Substitutions in a minibinder against a calcineurin-like phosphoesterase

The target was a calcineurin-like phosphoesterase domain-containing protein from a Bacteroidota bacterium, possibly represented here by a single domain.

Target sequence: MEFKNLVAVIGDIHGCYYTLSALYEKIINYTSEIYSVGDLIDRGNYSKDVIEFCIEFNIKPVLGNHEFMLLDVLEKPNQSKLDLHFRNGGMKTANSYFKLTDESKLEEYREALNNANHFKFLKSLPYFIELETVMISHAGFHSYYDTEKIIWSRDKPPKLNKLQIFGHTPLKSPLHKKNYFLNIDTGAVYNQKLTAVIIDLDTGKIIDFISIETKFIDIT

Starting binder sequence: MDLSDAQQIYDDVQDDVSEEAKATMREFLDQYEAILVGGAETPEGKKKHKALSKEFRAFLKTL

The predicted pose of the binder on its target:
């Protein structure tokens, strides 16, 4: 059997750069067409390096709720948004760009992202990516108009005529409901594993799951 | 019972329960994830996990 049109979709990464790098080395044996369900940043140690890796190797993420929180606080700052970002592991993201001090300002954070071209990259992320036989979103495709549900929901999405691939809620292993959805968030930042699914894009069939157990350096 | 188990239960029942029950189940899922964030393998995390699972099972019996 020849697999001519393969794509890979990676679960929530959360700054687990060394785990991602190891996973990538296995993915490229199947395909260089690589997508992500979002949540590239926060909680893990290497959010900056994860973003750089996605840019360098043309990994195409959707927007996760963690990227939304960062963009929101940097574009329209207030204390509540900053607290939300930091409460959700955003301090680790800031620290991956520069050493925070008592004198650190939000402008320094924005400047660091701009100097790396990461702010533009993050702003470019779509809420969903529709491929021929699969739909990719962060938390399931709930509607074209309710972008909050697309990045925050824990509800199962409405059924589509395509397999939906998403993350957001960390699980011990992928949760596959045949002809409906696949949750590929296997809790990399929680010392579990980072998982990619390999899809035959012509048929929408799952060809393989590839996982790397979390590299301890990413979460210590 | 962990977050993975709880999410699977929610997926199986959410079409058959009230919106109020769904909101309560989402709160349980948030609490399970908060335990992961705080360190599920610590003594405190294990205690919280056991207590939360007891509460969740009790709630499920009311459905």
């Amino acid at each position: 059997m020849e697999f001519k049109n393969l794509v890979a979709v990676i679960g929530d990464i959360h700054g687990c750069y060394y785990t991602l790098s190891a996973l990538y080395e296995k993915i490229i044996n199947y395909t260089s067409e690589i997508y992500s369900v979002g949540d590239l940043i926060d909680r893990g140690n290497y959010s900056k390096d994860v973003i750089e890796f996605c840019i360098e190797f043309n990994i195409k993420p959707v927007l996760g709720n963690h990227e939304f929180m960062l963009l929101d606080v940097l574009e329209k700052p207030n204390q509540s948004k900053l607290d939300l970002h930091f409460r959700n592991g955003g301090m680790k993201t800031a620290n991956s760009y520069f050493k925070l001090t008592d004198e650190s300002k939000l402008e320094e954070y924005r400047e660091a992202l701009n100097n790396a071209n990461h702010f533009k990259f993050l702003k470019s992320l779509p809420y969903f990516i529709e491929l021929e036989t699969v739909m990719i979103s962060h938390a399931g495709f709930h509607s074209y108009y309710d972008t909050e549900k697309i990045i925050w929901s824990r509800d199962k999405p409405p059924k589509l005529n395509k397999l939906q691939i998403f993350g957001h809620t960390p699980l011990k292993s992928p949760l596959h409901k045949k002809n409906y959805f696949l949750n590929i968030d296997t809790g990399a930042v929680y010392n579990q594993k980072l998982t990619a699914v390999i899809i035959d894009l012509d048929t929408g069939k799952i060809i393989d799951f590839i996982s790397i157990e979390t590299k301890f350096i990413d979460i210590t | 019972m962990d977050l993975s188990d709880a999410q699977q239960i929610y997926d199986d029942v959410q079409d058959d329960v009230s919106e109020e029950a769904k909101a309560t189940m989402r709160e349980f899922l948030d609490q399970y994830e908060a335990i992961l964030v705080g360190g599920a393998e610590t003594p405190e995390g294990k205690k919280k996990h056991k207590a939360l699972s007891k509460e969740f099972r009790a709630f499920l019996k009311t459905l």

All structures and binding changes described here were predicted computationally, and none was measured.

(1) E33F, in helix 2 of the binder, was predicted to impair binding severely relative to the starting design, which served as the reference (the best design so far). E33 had formed salt bridges with target R43 and R154 and rested against target P170. The variant could not be placed reliably on the target. Phenylalanine might suit a proline surface, but it cannot pair with arginine, so the loss of the carboxylate was a likely cause.

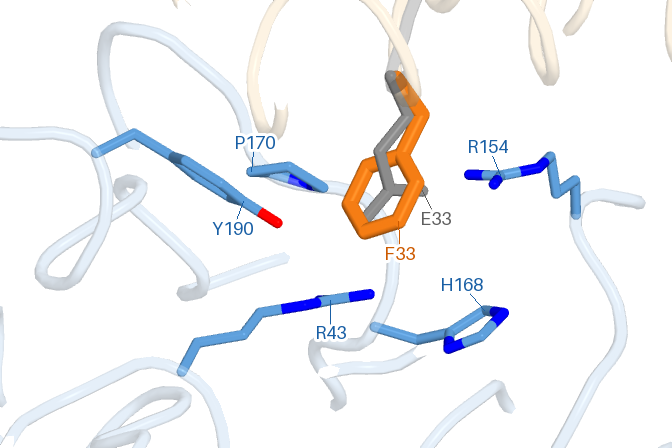
E33F laid onto the earlier design's pose near target R43, R154 and P170, with the old side chain in gray, the new one in orange and target residues in blue. Here and below, any dashes link polar atoms that lie close in one sampled model; the text follows the consensus of the predictions, so the two can differ.

(2) For R26K, also in helix 2, predicted affinity was much lower. K26 retained the salt bridge that R26 had made with target D155, while binder D12, in helix 1, lost its salt bridge with target K177. Lysine is shorter than arginine and offers fewer hydrogen-bond donors, so it may have held D155 less well. These contacts did not, however, clearly explain so large an effect.

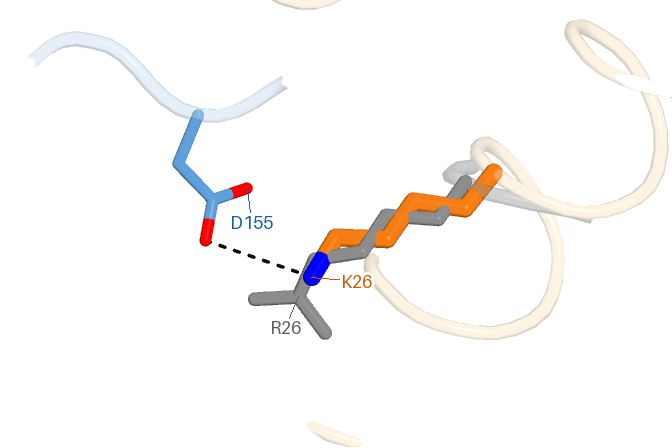
R26K beside target D155.

(3) The predicted effect of L3D, near the start of helix 1, was strongly negative. L3 had lain against T169 and P170 in a target loop, and with aspartate no dependable binding mode emerged. A short, charged side chain is costly to remove from water and would probably cover this largely nonpolar patch poorly.

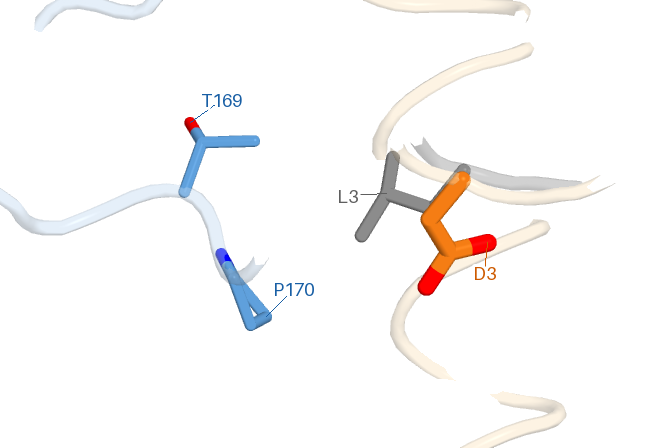
L3D laid onto the earlier design's pose, with target T169 and P170.

(4) Q8L, in helix 1, was predicted to impair binding greatly. Q8 had been in contact with L175 on a target strand, whereas the position of the variant on the target was uncertain. Pairing one leucine with another might have seemed favorable, and the old contact did not explain the result. With target K177 nearby, the site may prefer an unbranched stem ending in a polar group.

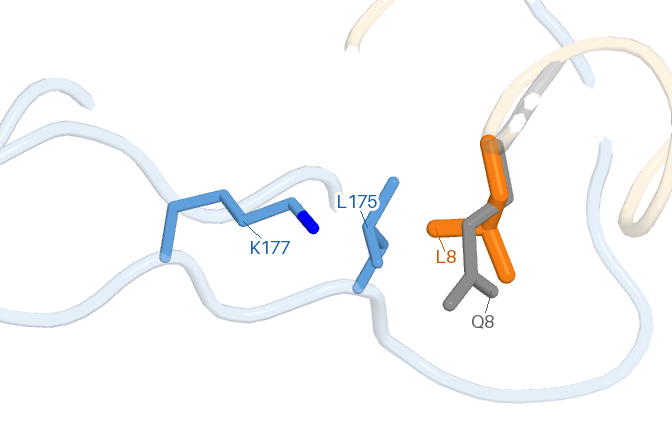
Q8L laid onto the earlier design's pose, with target L175 and K177.

(5) Y32F and E33F, combined in helix 2, gave much lower predicted affinity. Y32 had made no persistent contact with the target, while E33 had paired with target R43 and R154. As with E33F alone, the complex could not be modelled with confidence. Removing the neighboring tyrosine hydroxyl therefore offered no evident rescue, and the effect of Y32F by itself remained unknown.

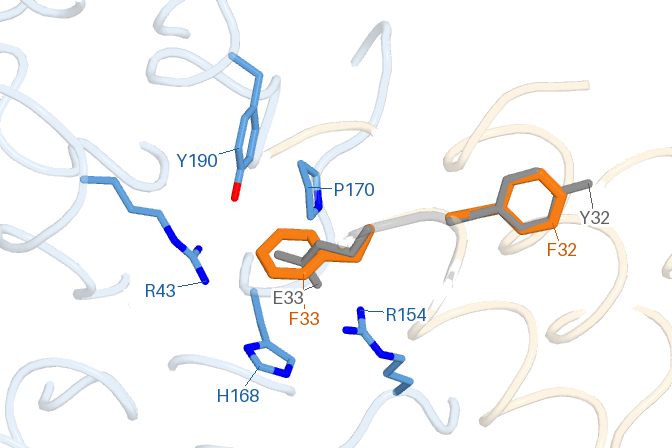
Y32F and E33F laid onto the earlier design's pose, with target R43, R154, P170 and Y190.

(6) D15Q, in helix 1, had a large negative predicted effect. D15 had formed a salt bridge with target K156. The neutral Q15 found no stable partner, and the binder adopted a different pose. This suggested that the charge pair helped to hold this end of the helix in place, a role that an amide did not fill.

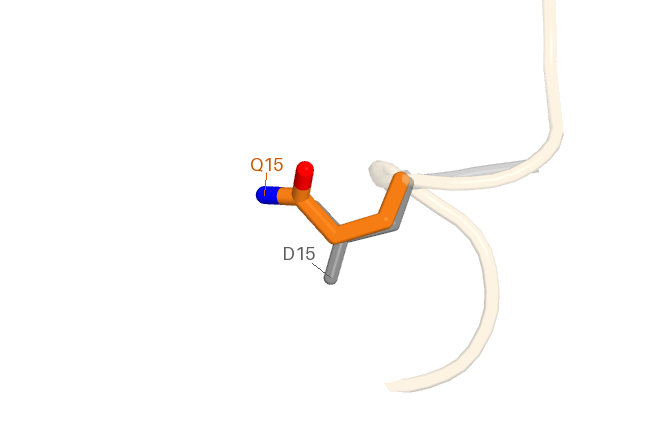
D15Q, with the old binder laid onto the new pose and no target residue close enough to be drawn.

(7) Q8E was predicted to improve binding, and this variant became the reference. E8 lay against target L175 just as Q8 had, and the only other change was that binder S4 no longer rested against target K172. Glutamate preserves the shape and polarity of glutamine, which leucine had not, and adds a negative charge. Attraction to nearby target K177 was a plausible source of the gain, although no salt bridge from E8 was seen at this stage.

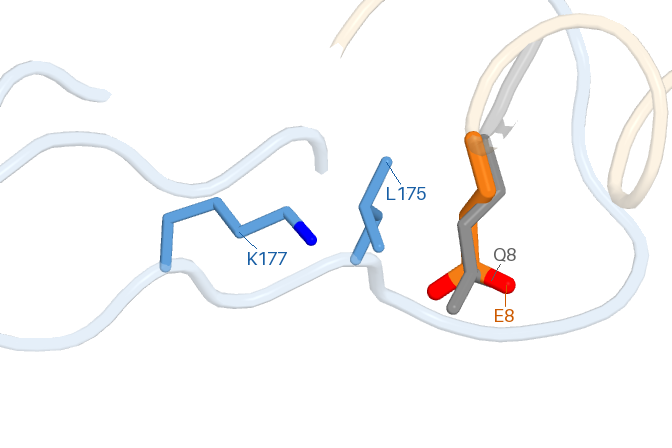
Q8E beside target L175 and K177.

(8) With K22A, in helix 2, predicted affinity was essentially unchanged, and the substitution was not retained. Neither lysine nor alanine engaged the target consistently, which fitted the neutral result. Elsewhere, binder Q14 gained contact with target D155, and the salt bridge between binder D12 and target K177 disappeared. Losing that bridge at no apparent net cost made it a doubtful explanation for the effect of R26K.

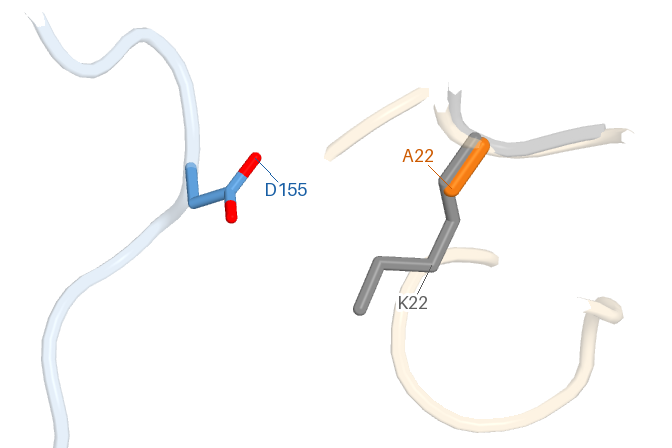
K22A, shown with target D155.

(9) L3N was predicted to impair binding severely. The contact of L3 with target T169 and P170 gave way to a complex with no well-defined arrangement. Because neutral asparagine fared as poorly as aspartate, negative charge alone could not account for the results at this position. Both were more consistent with a need for the nonpolar bulk of leucine.

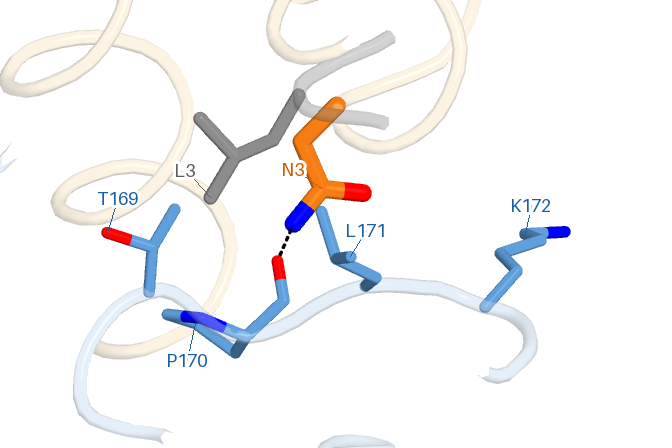
L3N beside target T169, P170, L171 and K172.

(10) The predicted effect of D11M, in helix 1, was positive, and it was carried forward with Q8E in the new reference. D11 had engaged the target only through a backbone hydrogen bond to K156. M11 instead nestled against target D155, K156 and F181, and binder Q14 also came into contact with D155. The long, flexible methionine probably helped by reaching the aromatic ring of F181 and the aliphatic stem of K156. It also removed a negative charge from the vicinity of D155.

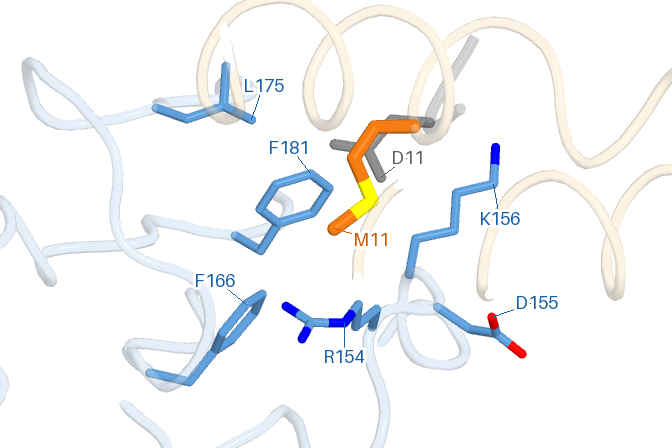
D11M among target R154, D155, K156, F166, L175 and F181.

(11) Predicted affinity was lower for D15K, and the reference was kept. The salt bridge from D15 to target K156 was lost, and K15 made no lasting contact in its place. Binder M11 gained a backbone hydrogen bond to K156, which evidently did not compensate. Lysine may also have been repelled by K156, but the earlier result with neutral glutamine pointed to the missing acid as the common cause.

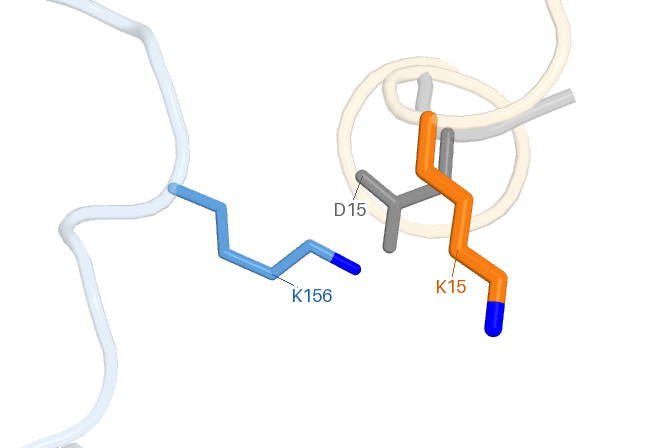
D15K beside target K156.

(12) Q7Y and Q14H, introduced together in helix 1, were predicted to improve binding, and both joined Q8E and D11M in the reference. Q7 had touched target T169 and L171 and hydrogen-bonded to the backbone of target R154. Y7 gave up that bond but kept the other contacts and extended to target L175. H14 reproduced the interactions of Q14, lying along target D155 and K156 and hydrogen-bonding to the K156 backbone. Binder M11 had a backbone hydrogen bond to K156 but lost contact with D155, and binder D2 no longer lay against target K172. Wider coverage of the target leucines by an aromatic ring was a plausible benefit, but neither substitution was tested alone, so the gain could not be assigned to either.

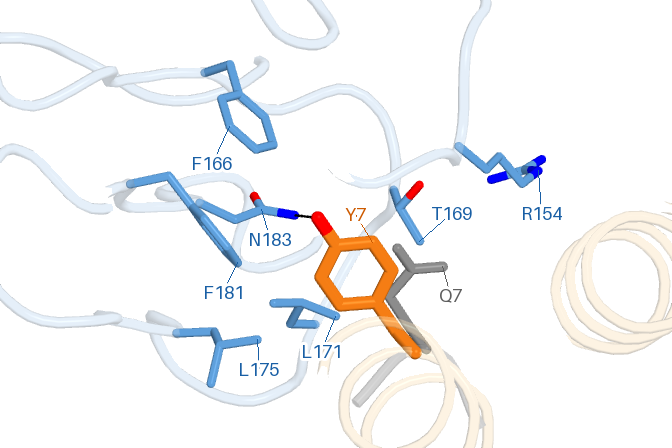
Q7Y among target R154, F166, T169, L171, L175 and F181.

(13) H14F had little predicted effect, and histidine was retained. F14 lay against target D155 and K156 as H14 had, but lacked the hydrogen bond to the K156 backbone. That bond therefore appeared dispensable when another ring occupied the site, perhaps because the larger nonpolar surface of phenylalanine made up for it.

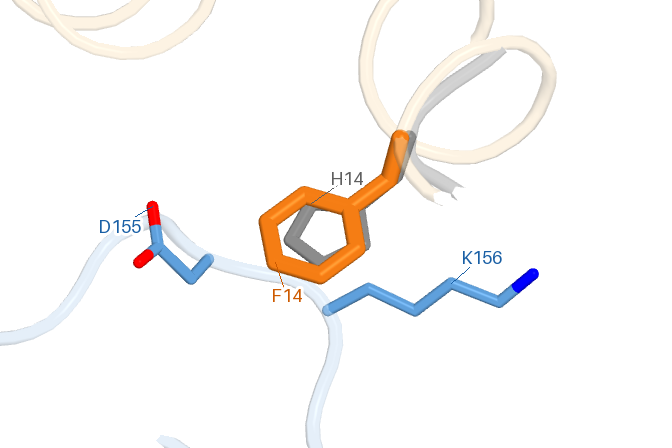
H14F beside target D155 and K156.

(14) H14E in helix 1 together with L29E in helix 2 gave far lower predicted affinity. E14 kept none of the contacts of H14 with target D155 and K156. L29 had rested against target R154, whereas E29 only grazed R154 and T169 and formed no salt bridge. The disturbance reached the binder's N-terminus, where D2 lost its salt bridge with target K172 and L3 left target T169 and P170. New contacts from binder S4, M11 and V13 to target K172, D155 and K156, respectively, did not offset this. Repulsion between E14 and D155 and the loss of nonpolar contact at position 29 were both possible causes, and they could not be separated.

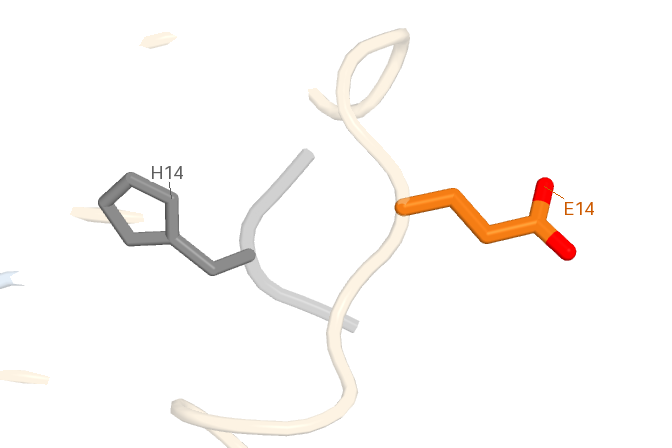
H14E, with the old binder laid onto the new pose and no target residue near enough to be drawn.

(15) For H14K, the predicted effect was strongly negative. K14 did not maintain the contacts of H14 with target D155 and K156, and the binder settled into another pose. With an acidic and a basic target residue side by side, either charge at position 14 would face a like-charged neighbor. This could explain why glutamine, histidine and phenylalanine, all largely uncharged, were accommodated while lysine and glutamate lost contact.

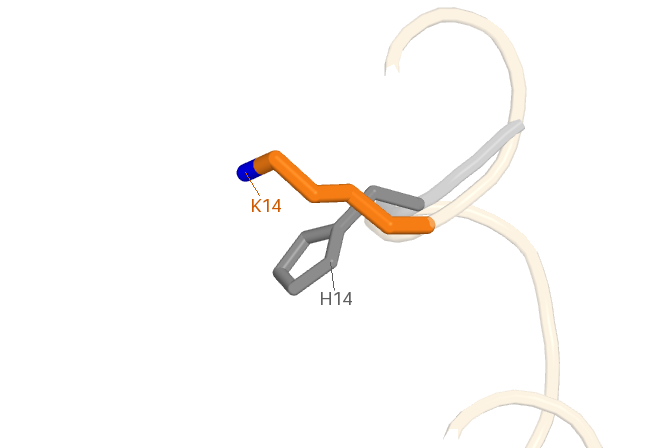
H14K, with the old binder laid onto the new pose and no target residue within drawing range.

(16) E33R and L36A, both in helix 2, were together predicted to impair binding severely. In the reference, E33 formed a salt bridge with target R154 and touched target P170. R33 still contacted R154, but brought a positive charge close to both that residue and target R43. L36 had covered target P170 and Y190, whereas the small A36 only brushed Y190. Charge repulsion and lost nonpolar contact probably both contributed, in unknown proportions.

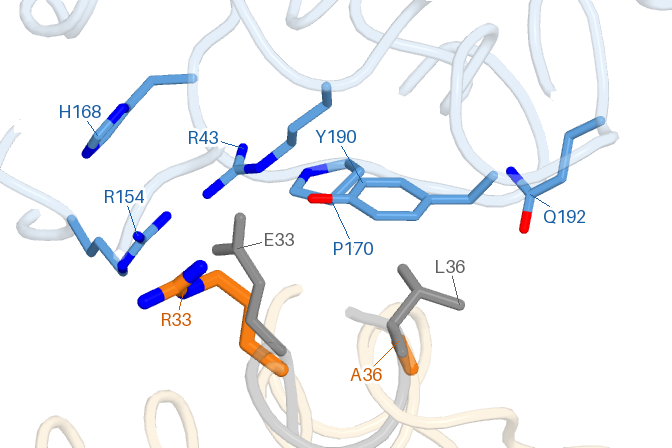
E33R and L36A, with target R43, R154, P170 and Y190.

The best design overall was variant 12, which carried Q7Y, Q8E, D11M and Q14H, all in helix 1. Its predicted affinity was much higher than that of the starting design, and its interface was modelled with confidence. In the final model, binder E8 formed a salt bridge with target K177, in keeping with the attraction proposed for Q8E.

Final binder sequence: MDLSDAYEIYMDVHDDVSEEAKATMREFLDQYEAILVGGAETPEGKKKHKALSKEFRAFLKTL

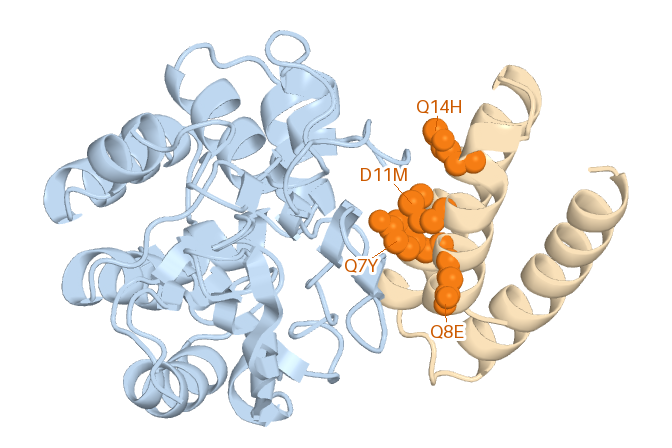
The whole final complex, with the target in pale blue, the binder in pale orange and the side chains that differ from the start as orange spheres.

Taken together, the predictions favored a binder that covered the target's nonpolar patches and met its basic residues with acids. The nonpolar contacts came from binder L3 on target T169 and P170, M11 on K156 and F181, and Y7 on T169, L171 and L175. Of these, leucine at 3 and methionine at 11 were supported by single substitutions, and tyrosine at 7 only as part of a pair. In helix 2, binder L29 lay against target R154, L36 against P170 and Y190, and V37 against Y190, although none was tested alone.

Acidic side chains were favored at binder positions 8, 15 and 33, facing target K177, K156 and R154, respectively. Binder D2, D12 and D30 made further salt bridges, with target K172, K177 and R154, but were not varied. Target D155 was met by a hydrogen bond from binder Y10 and a salt bridge from R26, where arginine was preferred to lysine. Position 14 suited an uncharged side chain able to lie along target D155 and K156, and position 22 tolerated alanine. The predictions argued against short polar residues at 3, leucine at 8, a charge at 14 (most clearly lysine), and removal or reversal of the negative charge at 15 or 33.